# Fitting a Helical Minibinder to a Class II Aldolase

The starting design is a 66-residue minibinder whose two helices lie across a largely helical surface of a class II aldolase from Betaproteobacteria. All structures and outcomes here are computed predictions, not laboratory measurements.

Target sequence: MTIAKSVAARRPVEVTEAEMRARIDLAALYRLAEHYGWADLMYNHLAARVPGEPCFLIKAHAALFGEVRASGLVKVRLDGRDRDQSINPAGFTIHSAVLNARPEVNYTLHVHTRPGMAVSAIKTGLEMVSQEAMQFYNRVSYHDFEGVATDLDEAARLAKDLGPTHRAMILRNHGLLTCGATPADALSKMRYLVEACEIQLMLQATGKELVVPPAAVCERAALQMETFQRLSDVDEWRAYLRIAHGIDPSFRH

Starting design: MDDDDEDWWEREYGEVDKEQIIENALEALEELMPLLDLAINDPGESPYTAEEIISLIEITLEHLMG

Predicted complex (target, then binder):
Amino acid sequence: MTIAKSVAARRPVEVTEAEMRARIDLAALYRLAEHYGWADLMYNHLAARVPGEPCFLIKAHAALFGEVRASGLVKVRLDGRDRDQSINPAGFTIHSAVLNARPEVNYTLHVHTRPGMAVSAIKTGLEMVSQEAMQFYNRVSYHDFEGVATDLDEAARLAKDLGPTHRAMILRNHGLLTCGATPADALSKMRYLVEACEIQLMLQATGKELVVPPAAVCERAALQMETFQRLSDVDEWRAYLRIAHGIDPSFRH
Amino acid sequence: MDDDDEDWWEREYGEVDKEQIIENALEALEELMPLLDLAINDPGESPYTAEEIISLIEITLEHLMG
Repeated sequence: MTIAKSVAARRPVEVTEAEMRARIDLAALYRLAEHYGWADLMYNHLAARVPGEPCFLIKAHAALFGEVRASGLVKVRLDGRDRDQSINPAGFTIHSAVLNARPEVNYTLHVHTRPGMAVSAIKTGLEMVSQEAMQFYNRVSYHDFEGVATDLDEAARLAKDLGPTHRAMILRNHGLLTCGATPADALSKMRYLVEACEIQLMLQATGKELVVPPAAVCERAALQMETFQRLSDVDEWRAYLRIAHGIDPSFRH
Repeated sequence: MDDDDEDWWEREYGEVDKEQIIENALEALEELMPLLDLAINDPGESPYTAEEIISLIEITLEHLMG
């Protein structure tokens, strides 16, 4: 009976310290995505694994990115059982597929952004025309457009296309996905990926010949940026939290 | 009061941040060590020189220690 099941679902046990931390960090991610202009009304979704539980967090579908609070995030089982009907079904499917396939990933971000959608439709995809792009050299996956609705079969193909190691994927004709073990890892990759797409489009619009470094230089830059990003991760997240707090500290509650 | 000051994350994140710094440095080393092994033992197959990898390892160790 739905009423009895609803009552049980409405009265969860107190949130663990680890879950509360994930809720605060994910709420900050939503506010930062709004700040960077990546929100699309109530669409798109970001997700965070609940440490130590087979669950993840995601916004209620009706919530705007700028409204998200730690307390308002919906907790969903990775296997989909007893799923709260208030979340976006495509958001469940995409993020659960990535989280199930990549146990080391704790944060997955999916946004559309006009630069990301535009580059996703260019046959050659992301090109190494800026430093921002080079961190993705040989480290970005592609997934072909299969329709507006995402089903379980596509989710499996999406996870397979992402592969075992990449943390960025361009969804052809659709948008972008990044993932990471920490909120800063996933967010910085999305920020750089969006910036790389913007710069590429501006350069390609000029019709001018472009300077592209040799493959060995691109690979060296990618390794350097990956190493430096890992070492800066804590400082970056604190900087991001200062930005989110300065906008509206309510995300923490 | 404490919820609105600039130091709230130090209270909430301080110990976890210390653990994350160590974990990040260890993950960097886990990725760099096989690359160093390749660069030393099979340099024709390595996209990096041993010197490039050693430099990143040194930076990682300095970060961890300091």

Near the binder's N-terminus, Trp8, Trp9 and Tyr13 rest on a patch that includes target Arg21, Ile24, Leu241 and Arg242. Acidic side chains along the first helix pair with target Arg21, Arg230 and Arg238. On the second helix, Leu56 nestles among target Leu223, Gln224, Thr227 and Phe228. This design is the first lead, and every edit is to the binder.

## Trial 1

Problem: What does Glu10His/Asn24Thr do in the first helix?

Solution: It is predicted to bind more weakly. His10 loses the glutamate's salt bridge to target Arg238, and Thr24 lacks the asparagine's hydrogen bond to the backbone of target Arg230. Either loss could be responsible.

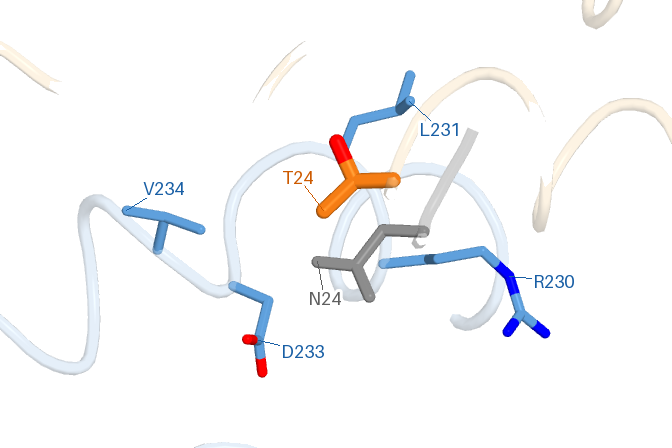
Asn24Thr, with the old side chain in gray, the new in orange, and target residues including Arg230 and Val234 in blue. The close-ups each come from a single predicted structure, whose polar contacts are dashed; only those that persist from model to model count as bonds in the text.

## Trial 2

Problem: How does Thr60Phe/His63Val fare in the second helix?

Solution: It scores below the current lead. Phe60 gains contact with target Thr227, Arg230 and Leu231, but Val63 cannot keep histidine's hydrogen bond to the Leu231 backbone. Binder Asn24 also loses its hydrogen bond.

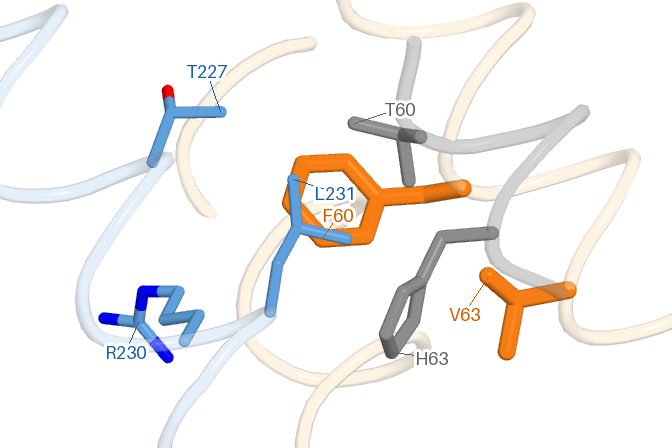
Thr60Phe/His63Val beside target Thr227, Arg230 and Leu231.

## Trial 3

Problem: What about Asp5Gly/Met65Leu, near the chain's ends?

Solution: Predicted binding is about the same, so the current lead stays. Asp5 only grazes target His245, and neither Met65 nor the replacements engage the target steadily.

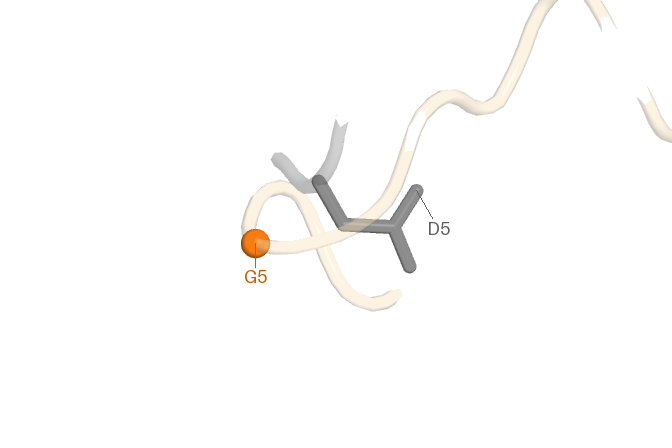
Asp5Gly, with no target residue close enough to draw.

## Trial 4

Problem: What comes of Asp4Tyr/Thr60Trp?

Solution: This is expected to be a far weaker binder. Tyr4 hardly reaches the target, while Trp60 presses against target Thr227, Arg230 and Leu231. Binder Trp8 and Trp9 both lose contacts, suggesting that added bulk shifts how the binder sits.

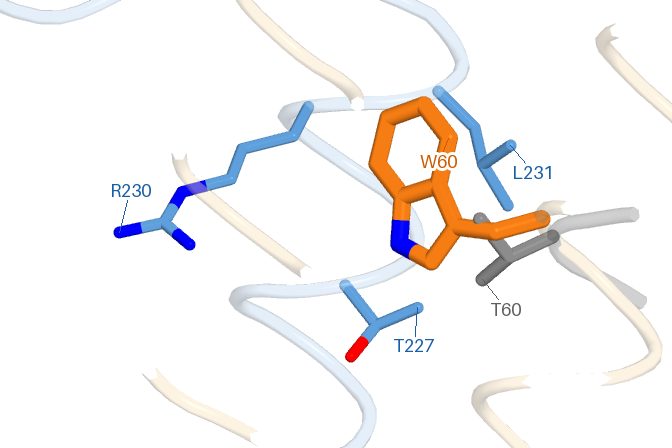
Thr60Trp with target Thr227, Arg230 and Leu231.

## Trial 5

Problem: How does the first helix take Gly14Asn/Ala25Leu?

Solution: The pair is expected to hurt. Before and after, these positions merely brush target Arg238 and Leu231, respectively, so their own contacts explain little. Binder Glu10 does lose its salt bridge to Arg238, a possible indirect cost.

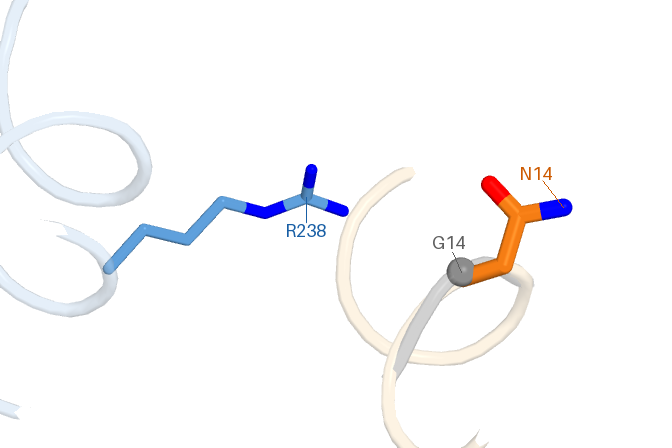
Gly14Asn near target Arg238.

## Trial 6

Problem: Where does Asp5Ile/Gln20Lys leave the design?

Solution: It scores about level with the current lead and is not kept. Ile5 gains contact with target Arg242 and His245, and Lys20 leans on target Val234 as glutamine does. Losses elsewhere, including binder Glu10's salt bridge, may offset the gain.

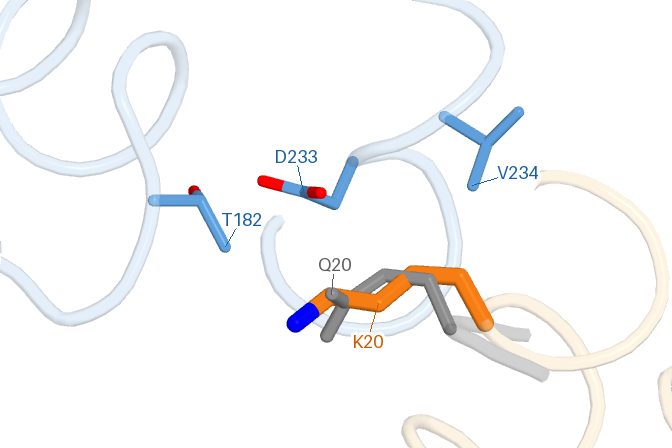
Gln20Lys beside target Thr182, Asp233 and Val234.

## Trial 7

Problem: What is the effect of Glu10Arg/Leu56Ala?

Solution: It is predicted to diminish binding sharply, and the binder can no longer be placed reliably. Arg10 puts a positive charge where glutamate pairs with target Arg238, while Ala56 removes most of the side chain lying against target Leu223 and Phe228. Both are plausible causes.

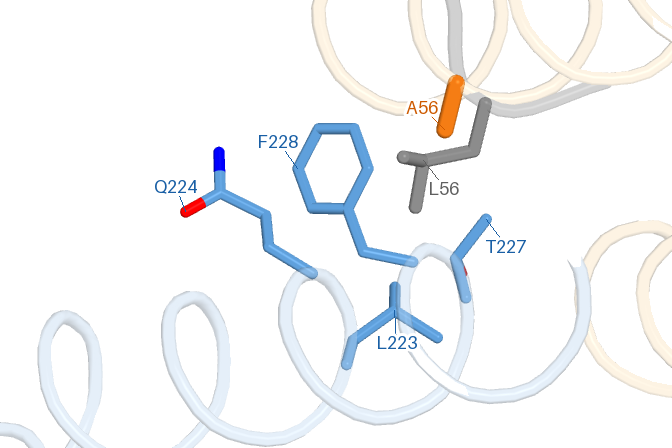
Leu56Ala with target Leu223, Gln224, Thr227 and Phe228.

## Trial 8

Problem: What happens with Glu6Leu/Trp9Tyr, where the opening loop meets the first helix?

Solution: The design is predicted to bind more tightly and becomes the current lead. Glu6 has no lasting partner, whereas Leu6 settles against target Leu241, Arg242 and His245.

Where Trp9 rests on target Arg242, Tyr9 lies among target Ile24, Arg238 and Leu241 and hydrogen-bonds to target Arg21, Asp25 and Trp237. A ring tipped with a hydroxyl seems suited to this partly greasy, partly polar patch, although the edits cannot be credited separately.

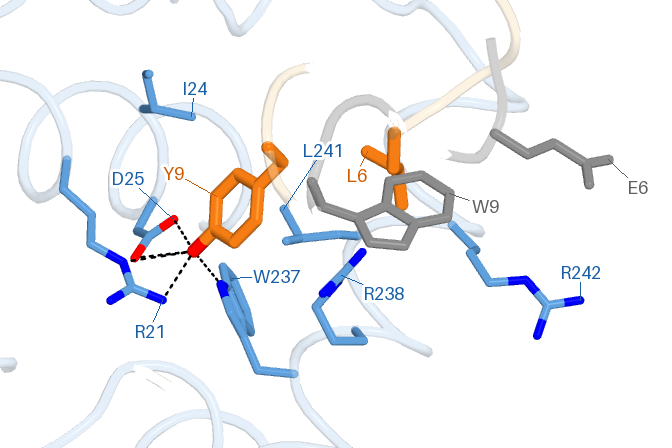
Glu6Leu/Trp9Tyr among target Arg21, Asp25, Trp237, Leu241 and Arg242.

## Trial 9

Problem: How does Trp8Glu/Tyr9Asp compare?

Solution: It scores below the current lead. Glu8 gives up tryptophan's contacts with target Ile24 and Arg252. Asp9 forms a salt bridge to Arg252 but loses tyrosine's whole network, so a new charge pair apparently cannot replace the rings.

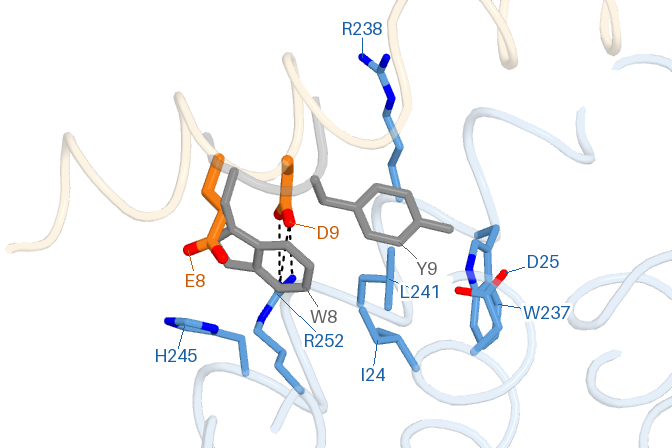
Trp8Glu/Tyr9Asp near target Ile24, Asp25, Trp237 and Arg252.

## Trial 10

Problem: What does Asp5Gly/Glu12Ile change?

Solution: Expected binding hardly moves, and the current lead stands. Ile12 trades an unfavorable approach to target Glu17 for contact with target Arg21. However, Gly5 lets go of target His245, and binder Tyr9 loses its hydrogen bond to Arg21, perhaps cancelling any benefit.

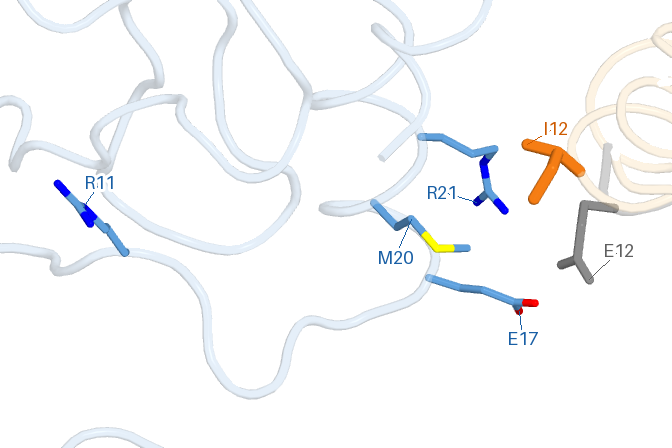
Glu12Ile beside target Glu17, Met20 and Arg21.

## Trial 11

Problem: What follows from Glu10Arg/Glu52Gln, one edit per helix?

Solution: Weaker binding is predicted. Arg10 loses the salt bridge to target Arg238, and Gln52 still touches target Arg220 but has no charge to pair with it. These arginines appear to favor acidic partners, though neither edit is tested alone.

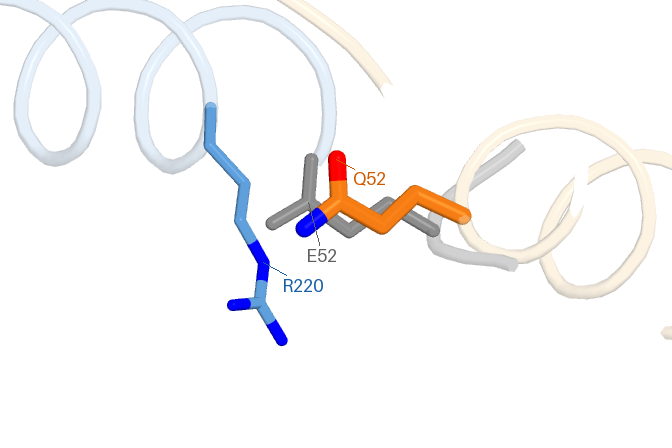
Glu52Gln next to target Arg220.

## Trial 12

Problem: How does Tyr13Trp/Ile21Lys fare in the first helix?

Solution: It is predicted to boost binding, and both edits pass into the current lead. Trp13 keeps tyrosine's contact with target Arg21, spreads its larger ring onto target Glu17 and Ile24, and hydrogen-bonds to Glu17.

Lys21 preserves isoleucine's contact with target Val234 and adds a salt bridge to target Asp235. Lysine can do both because its charge sits at the end of a hydrocarbon stem. Either edit may drive the gain.

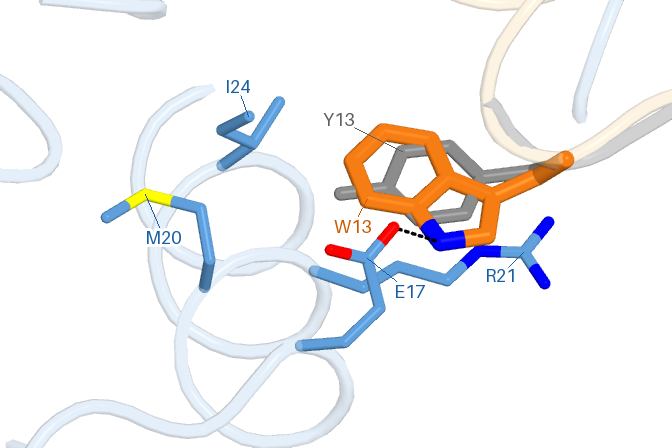
Tyr13Trp with target Glu17, Met20, Arg21 and Ile24.

## Trial 13

Problem: What about Glu10Asp/Ala28Ser?

Solution: It scores on a par with the current lead, which stays. The shorter Asp10 still pairs with target Arg238, suggesting that charge matters more than length here. Ser28, like alanine, only skims the target around Arg230.

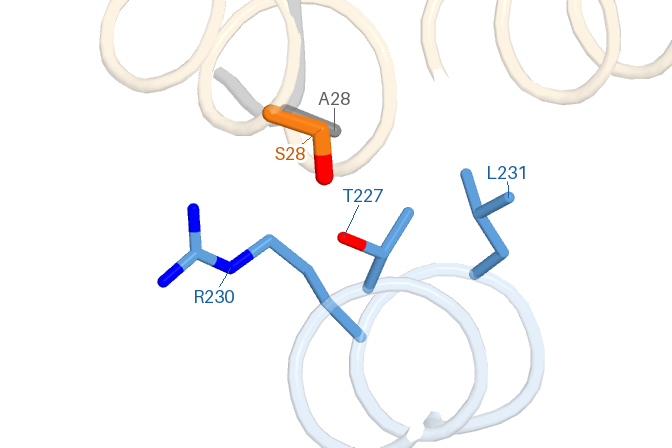
Ala28Ser near target Thr227, Arg230 and Leu231.

## Trial 14

Problem: What does Ala28Ser/Thr60Ser do across the two helices?

Solution: It is expected neither to help nor to hurt, and is set aside. Both positions remain in glancing contact around target Thr227, Arg230 and Leu231, where one small side chain seems as good as another.

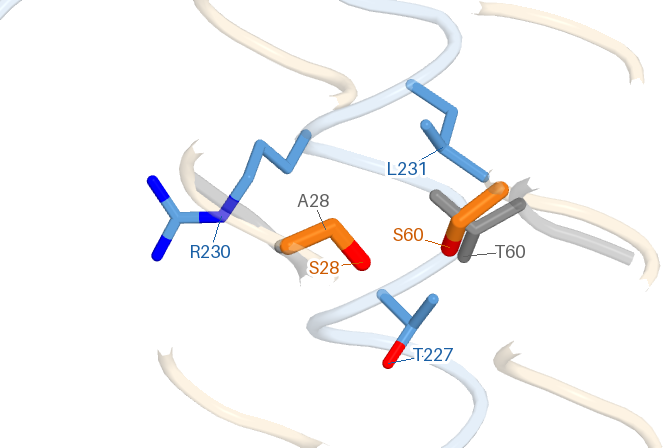
Ala28Ser/Thr60Ser with target Thr227, Arg230 and Leu231.

## Trial 15

Problem: What results from shortening two acids with Glu10Asp/Glu31Asp?

Solution: Predicted binding holds steady, so the current lead remains. The aspartates keep the salt bridges to target Arg238 and Arg230, respectively. Asp31 avoids the like charge of target Glu226, but binder Glu27 swaps its salt bridge with Arg230 for a backbone hydrogen bond.

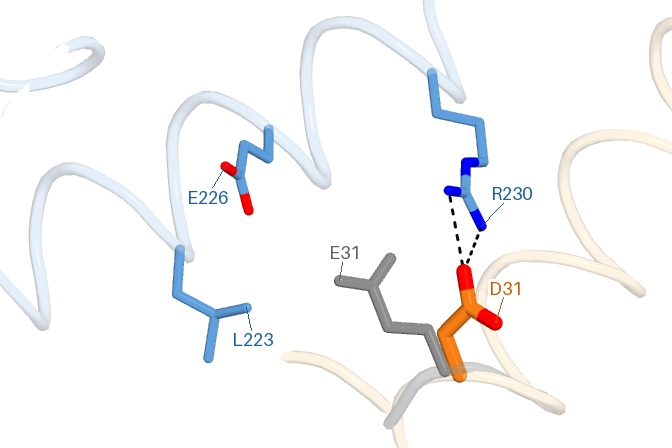
Glu31Asp beside target Leu223, Glu226 and Arg230.

## Trial 16

Problem: How does the design respond to Asn24Arg/Ile53Tyr?

Solution: It scores far below the current lead. Arg24 gains salt bridges to target Asp185 and Asp233, but forfeits the hydrogen bond to target Arg230's backbone and approaches the positive charges of target Arg167 and Arg230. Tyr53 gains contact with target Leu223, while binder Leu56 parts from target Thr227. Repulsion, crowding or both may outweigh the new contacts.

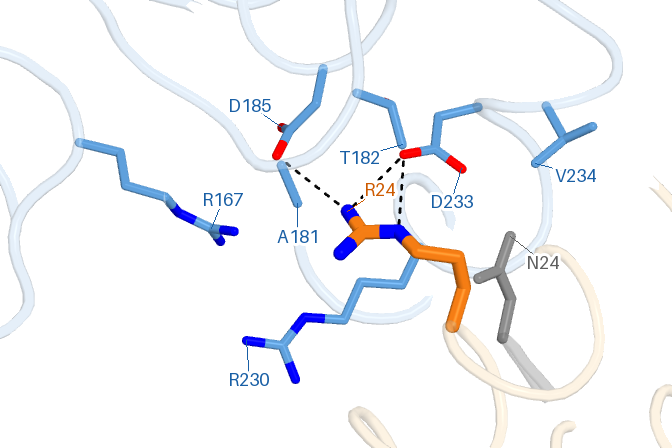
Asn24Arg among target Arg167, Asp185, Arg230 and Asp233.

## Trial 17

Problem: What comes of Glu12Ile/Glu31Asp?

Solution: No real change in binding is predicted, and neither edit is kept. Ile12 reaches target Val7, and Asp31 still pairs with target Arg230. Like-charge encounters with target Glu17 and Glu226 disappear, but so does binder Glu27's salt bridge.

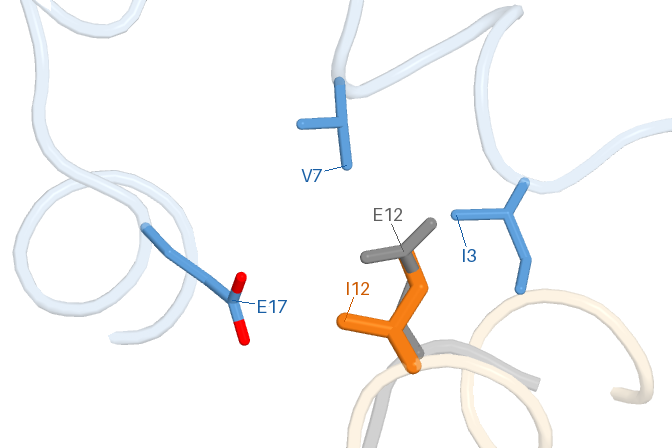
Glu12Ile near target Ile3, Val7 and Glu17.

## Trial 18

Problem: What is the effect of Asp5Ala/Glu12Lys?

Solution: It roughly ties with the current lead and is not adopted. Ala5 touches target His245 but loses the backbone hydrogen bond to it. Lys12 lies against target Glu17 without a salt bridge, again suggesting that charge at binder position 12 matters little.

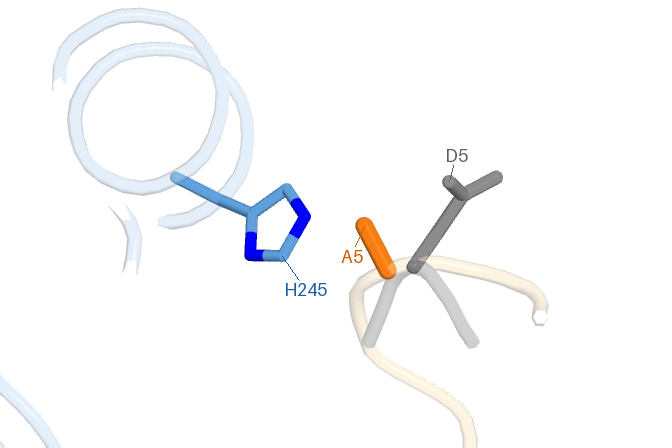
Asp5Ala beside target His245.

## The resulting design

The best design overall comes from trial 12. It carries Glu6Leu/Trp9Tyr/Tyr13Trp/Ile21Lys, has a confidently modelled interface, and is predicted to bind more tightly than the start.

Final sequence: MDDDDLDWYEREWGEVDKEQKIENALEALEELMPLLDLAINDPGESPYTAEEIISLIEITLEHLMG

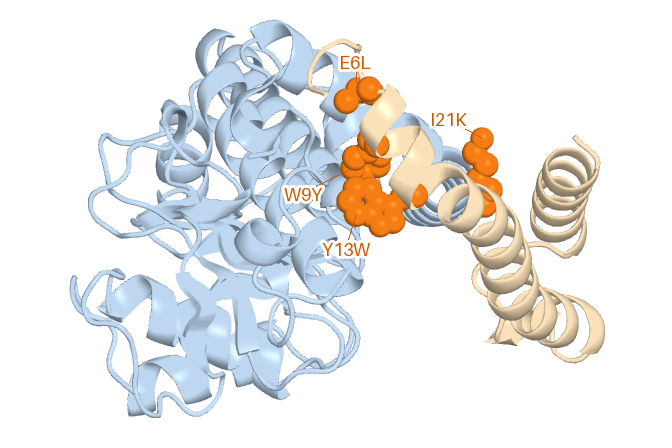
The final complex, with the target pale blue, the binder pale orange, and side chains that differ from the start as orange spheres.

## What this target wants

Because the edits come in pairs, lessons about single positions are inferences. The predictions favor a nonpolar and aromatic cluster at the binder's N-terminal end: Leu6, Trp8, Tyr9 and Trp13 cover the patch around target Ile24 and Leu241, with the last two also supplying hydrogen bonds.

Along the helices, they favor acids at binder positions 10 and 52, facing target Arg238 and Arg220, and lysine at 21, facing target Asp235. Either acid serves at 10 and 31. Binder Asn24 and Leu56 look worth preserving, the first for its hydrogen bond to the target backbone and the second for its fit against target Leu223 and Phe228.

Binder positions 5 and 12 tolerate varied side chains. The predictions argue against acids replacing the rings at 8 and 9, arginine at 10 or 24, large aromatics at 60, and enlarging 14 and 25 together. New contacts seem most useful when the existing salt bridges and nonpolar anchors stay in place.